The target is a DUF1330 domain-containing protein from Rhodobacterales, possibly just one domain of it.

Target sequence: MREYSHVYEKPLTTAAIVATLFGEAAFAEATYLVATISVTECDAYMADYSSVAVPAILSDDSEILVGDTKPMIVEGTYNHNRTVVVKFPSEEAAVGFYGSPEYQVVIPFRHVATNVDTSVLLLAAQLVPPSE

Its binding site is mostly helical. Target Asp48 and Val52 form one part, and a stretch from Pro101 to Val112 forms another, with the loop residues Thr40 and Thr114 also at the site.

The starting design is a helical minibinder of 94 residues: MSKLRKKVRKFVKLLIFLNKMIARNPDRILKYVKEGKLTLKELYTIYDVSKETLEEYKEIVKKEGETEEDKKLIEELEEDIKGLKKVIELVESN

Predicted starting complex, target first:
């Protein structure tokens, strides 16, 4: 009888462990949030958006790999003044972050300080070489 | 403290900063709304999320034991939500 509560908590703990094992980054390919942003109000972008969004991005397993305001253009035309790459351990983590209340509440302040029509946020999968 | 409490506390701190930024810049917020760059719906969303998160945090700390830091964060977010509401009312009246 007393082992009974152990079993109920273990299914929740076991489900979390199983979900971790099957959904952990070791079994899933990394996913990159790539943003090419046209900032139109730099002071507002930094003060109202970046100051809150950067701490939100720096959650458990994400990494800001690139935050470049003046990338070297090697070829072609690039009319954006902020290039961002954030690595997530999985697509689920990246989608979860984007849809999280923590990020969603700051999105309006990104929009007010940027040209939304020319700015892009996309998720790109880790390259996996084809089997030979 | 529990993993959930740590996560919600972090979000409470973010909302405190966000509500303060809005409350301290009413003319800029009004300008954004008049220019169509920010909407009343978006301001109400922040307000609703802030209230919901505050209530969630209150429940967590009630169950786990409230510290002085928790009490200060709760009081601060309560005050900042009022500040946000004043800006929403300003926008609604203009």
């Amino acid at each position: 009888m007393r082992e009974y509560s152990h079993v109920y908590e273990k299914p929740l703990t076991t489900a979390a462990i199983v979900a971790t094992l099957f959904g952990e980054a070791a079994f899933a390919e990394a996913t990159y949030l790539v943003a090419t942003i046209s900032v139109t109000e730099c002071d507002a972008y930094m003060a109202d958006y970046s100051s809150v969004a950067v701490p939100a991005i720096l959650s458990d397993d994400s990494e800001i790999l690139v935050g470049d305001t003046k990338p070297m253009i090697v070829e072609g035309t690039y009319n954006h003044n902020r290039t961002v790459v954030v690595k997530f351990p999985s697509e689920e983590a990246a989608v979860g972050f984007y849809g999280s209340p923590e990020y969603q509440v700051v999105i309006p302040f990104r929009h007010v300080a940027t040209n939304v029509d020319t700015s892009v946020l996309l998720l790109a999968a880790q390259l996996v070489p084809p089997s030979e | 403290m529990s993993k959930l409490r740590k996560k919600v506390r972090k979000f409470v701190k973010l909302l405190i900063f966000l509500n303060k930024m809005i409350a301290r810049n009413p003319d800029r917020i009004l300008k954004y709304v008049k220019e169509g760059k920010l909407t009343l719906k978006e301001l109400y969303t922040i307000y609703d999320v802030s209230k919901e998160t505050l209530e969630e945090y209150k429940e967590i700390v009630k169950k786990e034991g409230e510290t002085e830091e928790d009490k200060k964060l709760i009081e601060e977010l309560e005050e900042d939500i009022k500040g946000l509401k004043k800006v929403i009312e300003l926008v609604e009246s203009n």

Every structure and binding effect described here is predicted by computation, and none is measured in a laboratory. All mutations are in the binder, and each mutant is compared with the reference, meaning the best design so far.

## Mutant 1: Lys37His

In which direction does Lys37His shift affinity for the target?

Result: Downward; predicted affinity drops. Binder Lys37 sits in a loop and rests against target Val112. Histidine also touches that valine, so the contacts do not explain the loss. Lysine's flexible chain may fit more easily than a ring. Lys37 stays.

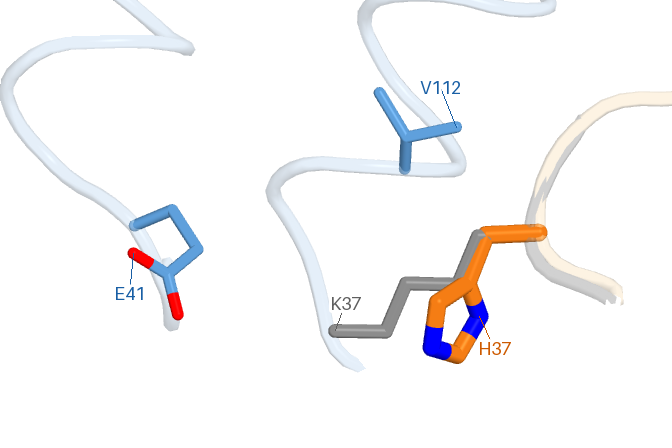
Lys37His near target Glu41 and Val112, with the old side chain in gray, the new one in orange and target residues in blue. In every panel, a dashed line is a polar contact in that particular model; the text goes by what most predictions agree on, which may be fewer bonds.

## Mutant 2: Glu42Tyr

Should you expect Glu42Tyr to leave binding intact, or change it?

Result: Change it, much for the worse, in the prediction. Glu42, on binder helix 3, lies against target Pro108. With tyrosine there, the binder cannot be placed reliably on the target, perhaps because the ring is too bulky or the charge is missed. The mutation is dropped.

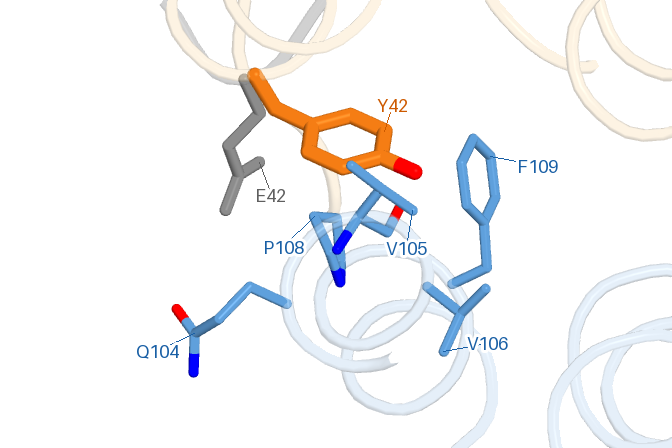
Glu42Tyr laid onto the reference pose, with target Gln104, Val105, Val106, Pro108 and Phe109.

## Mutant 3: Phe17Tyr

Should Phe17Tyr be avoided?

Result: No, it boosts predicted binding. Phe17, on binder helix 1, contacts target Ser51 and Val52. Tyrosine keeps that packing and adds hydrogen bonds to target Ser51 and the backbone of target Ala47. The gain plausibly comes from its hydroxyl, which reaches polar partners while the ring continues its nonpolar job. This mutant becomes the reference.

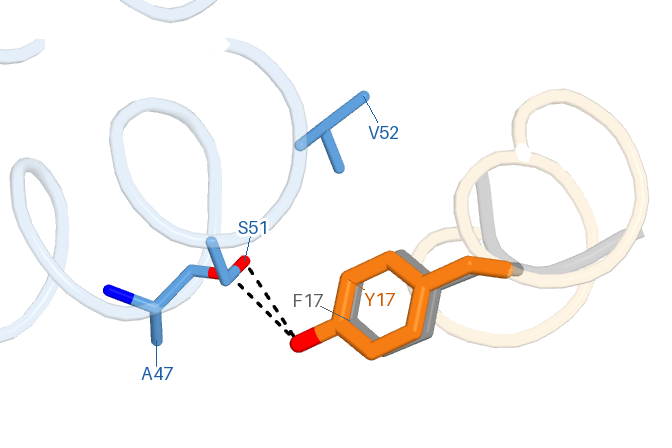
Phe17Tyr with target Ala47, Ser51 and Val52.

## Mutant 4: Phe11Met

Where does Phe11Met stand relative to the reference?

Result: Behind it in predicted binding. Phe11, on binder helix 1, lies against target Pro101 and Glu102, and methionine reaches the same residues. Aromatic rings often stack well on proline, so a flexible chain may be a poorer match for the same surface. Phe11 stays.

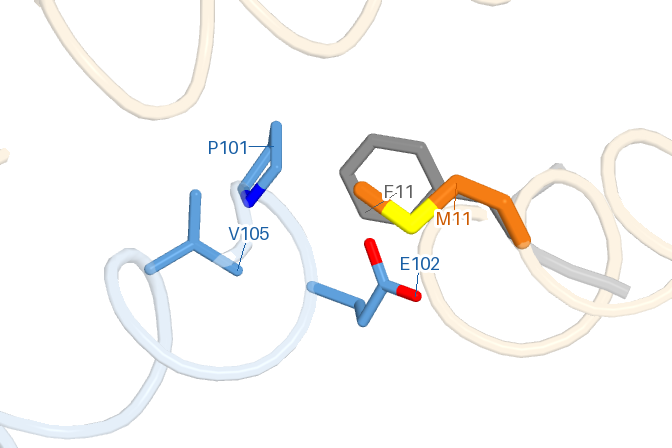
Phe11Met with target Pro101, Glu102 and Val105.

## Mutant 5: Ile29Ala

Which way does Ile29Ala move affinity?

Result: Downward; affinity is expected to drop. Ile29, on binder helix 2, only grazes target Phe109, and alanine makes no lasting contact. The binder also shifts: its Leu38 gains contact with target Pro108 and its Ile46 with target Val105, but its Tyr17 loses the hydrogen bond to target Ser51 and the packing against Ser51 and Val52. Isoleucine may therefore help position other interface residues, and it is retained.

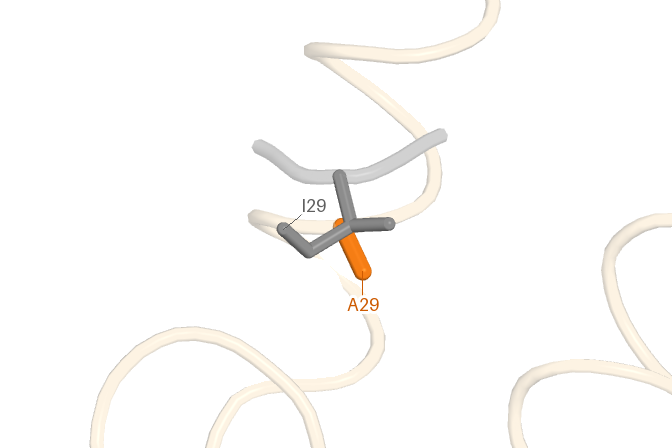
Ile29Ala with the old binder laid onto the new pose and no target residue close enough to draw.

## Mutant 6: Ile46Trp

Does Ile46Trp leave binding intact, or change it?

Result: It changes predicted binding greatly, for the worse. Ile46, on binder helix 3, meets target Phe109, whereas the mutant has no dependable bound arrangement. Tryptophan is also hydrophobic, but its double ring probably needs more room than this position offers. The reference stands.

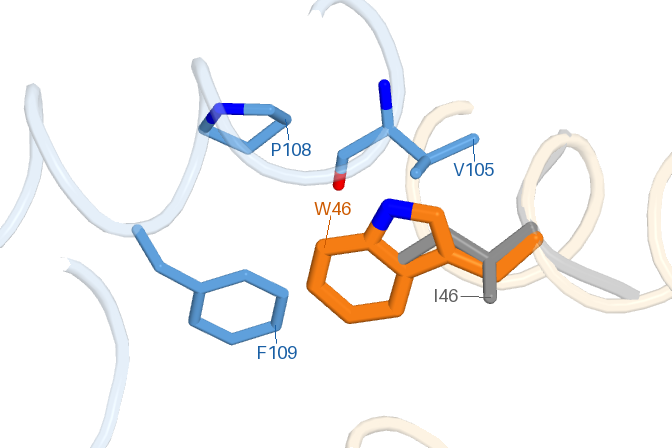
Ile46Trp laid onto the reference pose, with target Val105, Pro108 and Phe109.

## Mutant 7: Phe11Leu

Is Phe11Leu a mutation to avoid?

Result: Yes, modelled binding drops. Leucine at binder position 11 still touches target Pro101 and Glu102. Like methionine, it keeps the partners yet falls short, which suggests that the broad aromatic face matters beyond simple hydrophobicity. Phe11 is kept.

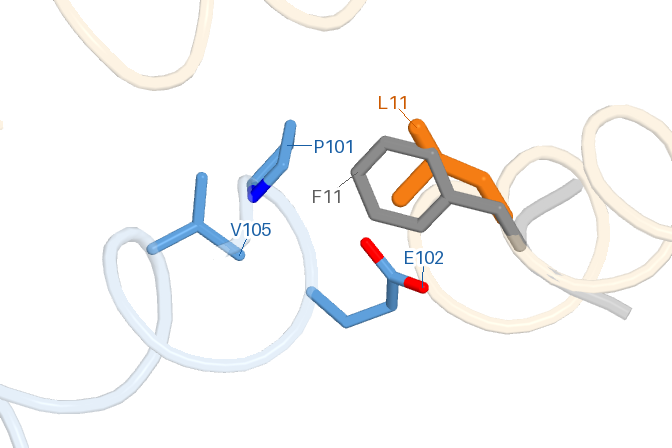
Phe11Leu with target Pro101, Glu102 and Val105.

## Mutant 8: Ile22Tyr

How does Ile22Tyr compare with the reference?

Result: It falls far behind in predicted binding. Ile22, on binder helix 1, presses against target Phe109. The mutant yields no trustworthy model of the complex, possibly because a rigid ring with a polar tip crowds this nonpolar contact. It is not carried forward.

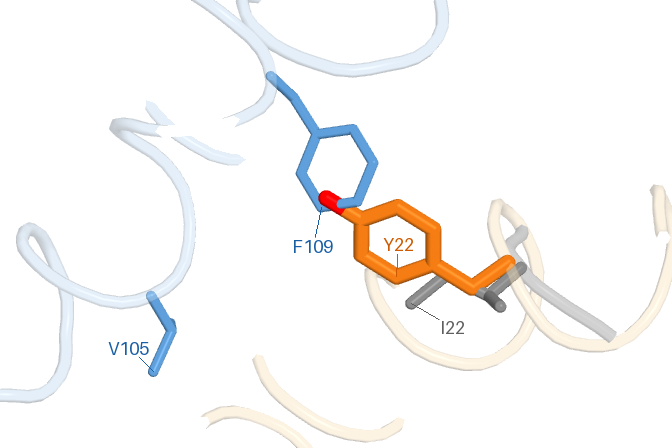
Ile22Tyr laid onto the reference pose, with target Val105 and Phe109.

## Mutant 9: Ile22Met

In which direction does Ile22Met shift affinity?

Result: Neither; predicted affinity is about the same. Methionine preserves the contact with target Phe109, and binder Ile46 picks up target Val105 without a clear benefit. Position 22 seems to accept a pliable nonpolar chain where it does not accept tyrosine. The reference keeps Ile22.

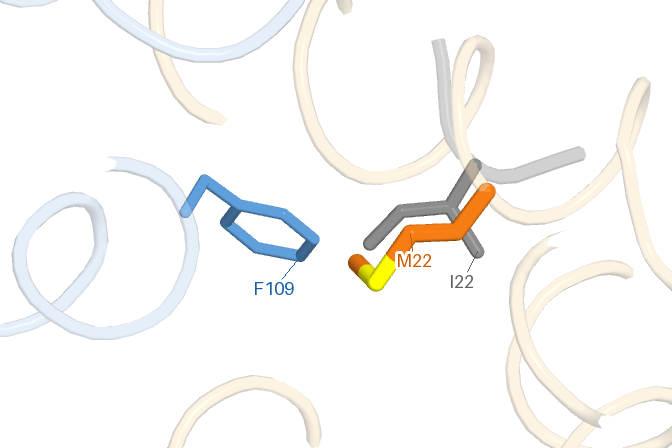
Ile22Met with target Phe109.

## Mutant 10: Arg28Asn

Should you expect Arg28Asn to preserve binding, or alter it?

Result: Alter it; computed binding is far worse. Arg28, on binder helix 2, forms a salt bridge with target Asp48, while the shorter, neutral asparagine has no stable target partner. Binder Leu38 also loses target Phe109, although binder Ile46 gains target Val105. Losing the charge pair is the likeliest cause, and Arg28 stays.

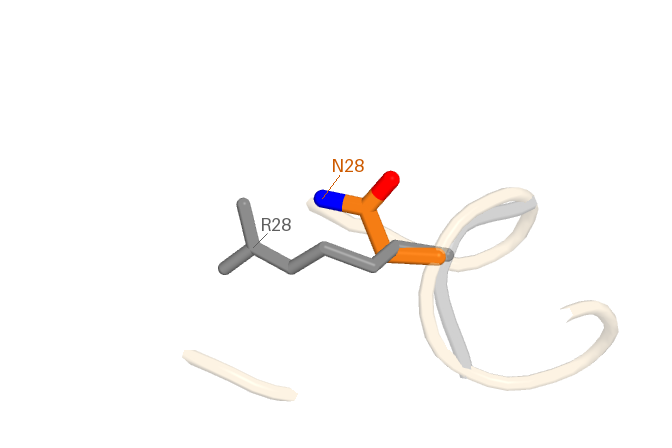
Arg28Asn with the old binder laid onto the new pose and no target residue near enough to draw.

## Mutant 11: Ile29Val

Should Ile29Val be avoided?

Result: Yes, predicted binding drops. Valine is just one carbon smaller than isoleucine, yet binder position 29 loses its light touch on target Phe109. Together with the alanine result, this suggests that isoleucine's full size is useful, either for reach or for supporting its neighbours. Ile29 remains.

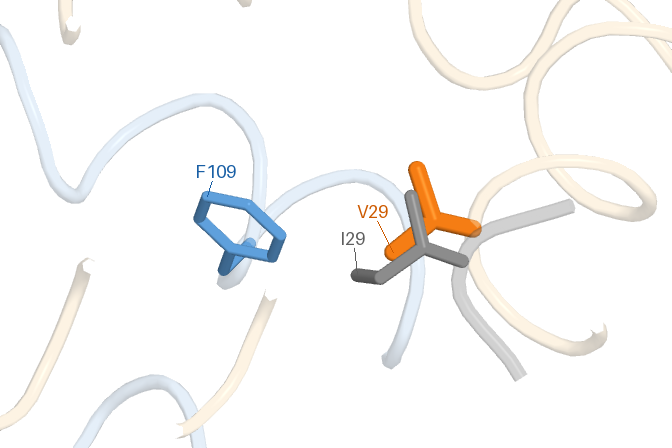
Ile29Val with target Phe109.

## Mutant 12: Leu15Ile

Where does Leu15Ile stand against the reference?

Result: Behind it in modelled binding. Leu15, on binder helix 1, has no persistent target contact in this reference. Isoleucine brushes target Val105, and binder Leu14 gains target Pro55 and Ala56, so the contacts do not account for the loss. Isoleucine branches next to the backbone and may suit the helix less well. Leu15 stays.

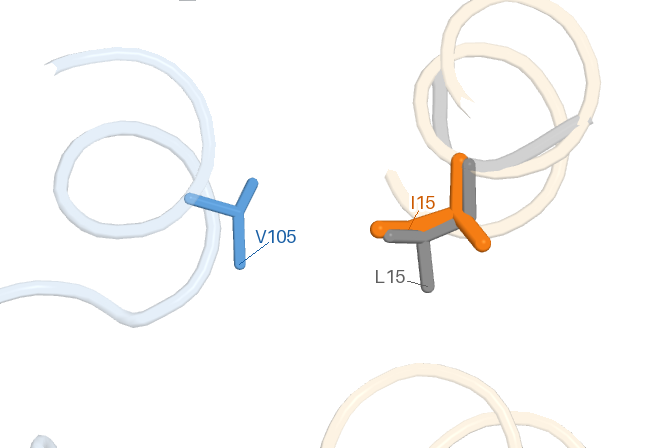
Leu15Ile with target Val105, the old binder laid onto the new pose.

## Mutant 13: Met21Val

Which way does Met21Val shift affinity?

Result: Downward; computed affinity drops. Met21, on binder helix 1, touches target Asp48 and Phe109, spanning both parts of the site. Valine keeps only the contact with Asp48, probably because it is too short to reach the ring. The reference is unchanged.

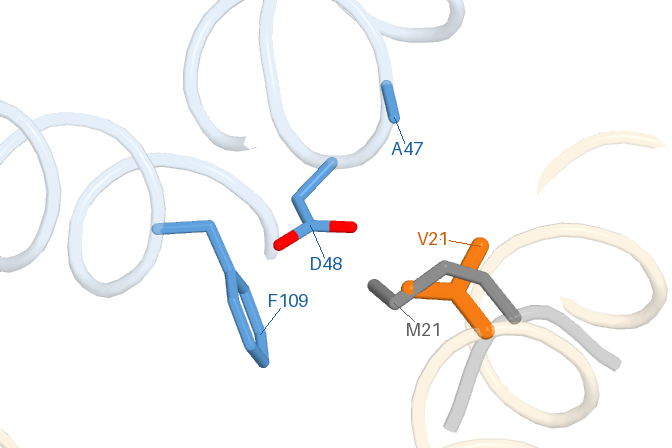
Met21Val with target Ala47, Asp48 and Phe109.

## Mutant 14: Tyr32Leu

Does Tyr32Leu leave binding as it is, or change it?

Result: It changes predicted binding for the worse. Tyr32, on binder helix 2, leans on target Val112, as does leucine. Binder Leu14 and Ile46 even gain target Pro55 and Val105, respectively. The contacts leave the decline unexplained, though the ring may cover the valine better. Tyr32 is kept.

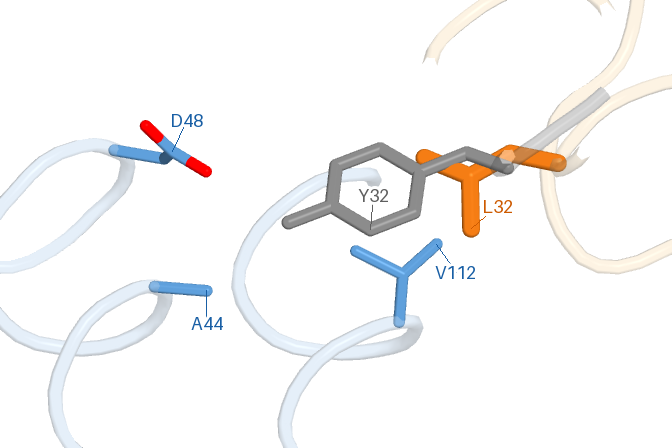
Tyr32Leu with target Ala44, Asp48 and Val112.

## Mutant 15: Lys37Tyr

Is Lys37Tyr a mutation to avoid?

Result: Yes, predicted binding drops sharply. Binder position 37 touches target Val112 before and after, so no lost partner explains the fall. With histidine and tyrosine both behind, this loop position may favor lysine's flexibility or its positive charge. Lys37 remains.

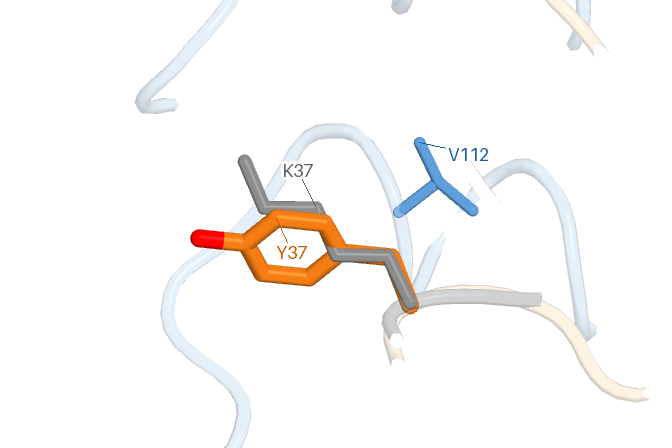
Lys37Tyr with target Val112.

## Mutant 16: Met21Lys

Where does Met21Lys stand relative to the reference?

Result: Far ahead in predicted binding. Like methionine, lysine at binder position 21 lies against target Asp48 and Phe109, but it adds a salt bridge to Asp48. Its long hydrocarbon stem and charged tip seem well matched to a spot between an aromatic ring and an acid.

The binder also shifts. Its Phe11 and Leu15 gain contact with target Val105, and its Tyr17 now hydrogen-bonds to target Asp48, giving up the bonds to target Ala47 and Ser51 and the packing against Ser51. This rearrangement may contribute to the gain. The mutant, Phe17Tyr/Met21Lys, becomes the reference.

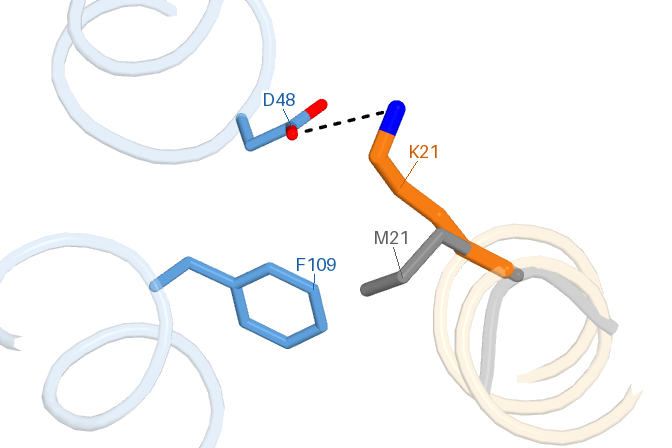
Met21Lys with target Asp48 and Phe109, the old binder laid onto the new pose.

## Mutant 17: Glu42Val

In which direction does Glu42Val move affinity?

Result: Steeply downward, in the prediction. In this reference, binder Glu42 rests against target Pro108 and hydrogen-bonds to target His111. Valine's side chain cannot make that bond, and the mutant's placement on the target is uncertain. Since tyrosine also fares badly, glutamate's combination of shape and charge probably matters. Glu42 stays.

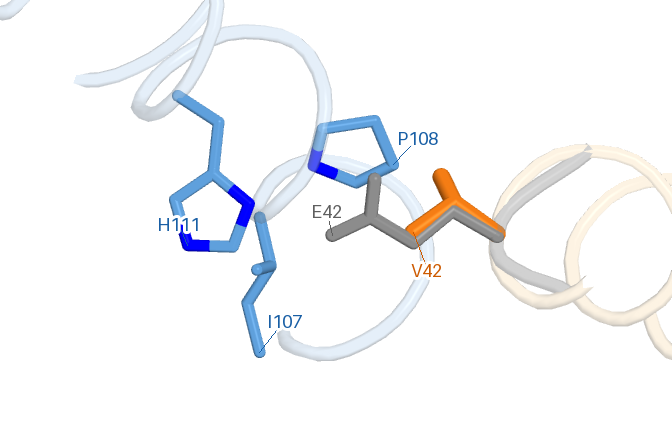
Glu42Val laid onto the reference pose, with target Ile107, Pro108 and His111.

## Mutant 18: Tyr32Lys

Should you expect Tyr32Lys to leave binding intact, or change it?

Result: Change it; modelled binding is far worse. Lysine at binder position 32 still reaches target Val112, so the contacts alone give no reason. The order of tyrosine, then leucine, then lysine suggests that a broad ring suits this nonpolar spot best and a charged chain least. Tyr32 remains.

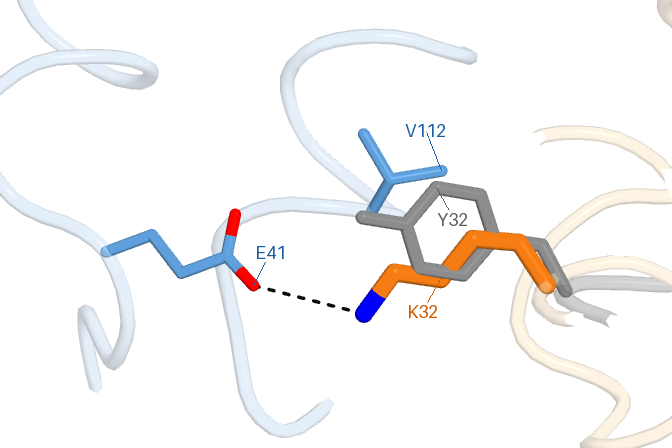
Tyr32Lys with target Glu41 and Val112.

## Mutant 19: Phe11Ile

Should Phe11Ile be avoided?

Result: Yes, predicted binding drops greatly. Binder Phe11 now covers target Pro101, Glu102 and Val105, and with isoleucine no reliable complex emerges. As with methionine and leucine, the missing ring is a plausible cause. The larger loss could reflect isoleucine's branching or the changed reference. Phe11 stays.

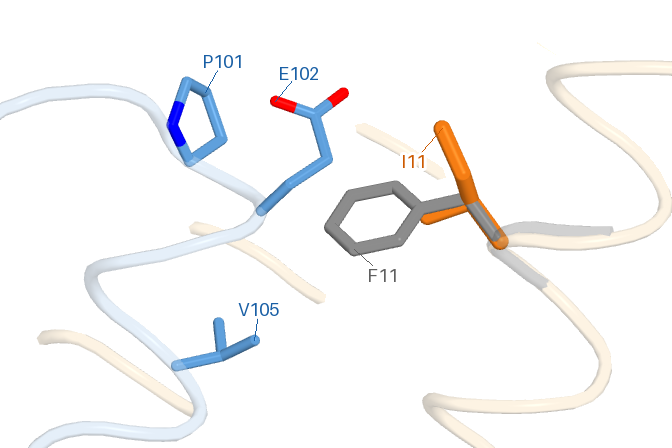
Phe11Ile laid onto the reference pose, with target Pro101, Glu102 and Val105.

## What the predictions favor

The best design is Phe17Tyr/Met21Lys. It is predicted to bind far better than the starting design, and its interface is modelled with confidence.

Final sequence: MSKLRKKVRKFVKLLIYLNKKIARNPDRILKYVKEGKLTLKELYTIYDVSKETLEEYKEIVKKEGETEEDKKLIEELEEDIKGLKKVIELVESN

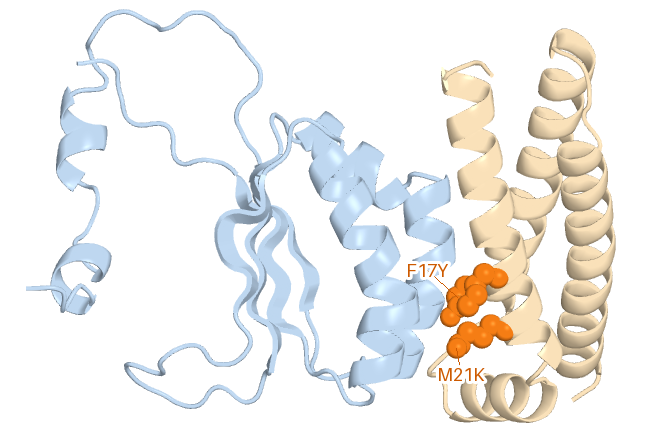
The whole final complex, with the target in pale blue, the binder in pale orange and the Phe17Tyr/Met21Lys side chains as orange spheres.

The predictions favor a binder that covers the target's nonpolar stretch with closely fitted side chains. Binder Phe11, Leu15, Leu18, Ile46 and Val49 gather around target Val105, while binder Leu18, Lys21 and Ile22 meet target Phe109. Binder Tyr32, Lys37 and Leu38 cover target Val112, and binder Leu14 touches target Val52. Among the residues tried, aromatic rings do best at binder positions 11 and 32, leucine at 15, isoleucine or methionine at 22, and isoleucine at 46.

They also favor polar partners around that patch, especially for target Asp48, which receives a salt bridge from binder Lys21 and a hydrogen bond from binder Tyr17. Binder Glu42 bonds to target His111, and binder Lys37 to the backbone of target Thr114. Binder Arg28 and Ile29 are not among the final contacts, but replacing them in an earlier reference lowers predicted binding, so both seem worth keeping.

In the binder, the predictions argue against large rings at positions 22, 42 and 46, rings at 37, shorter side chains at 21, 28, 29 and 42, and removing the ring at 11 or 32. The mutations they favor retain a side chain's nonpolar body and add a polar or charged tip within reach of a matching group on the target.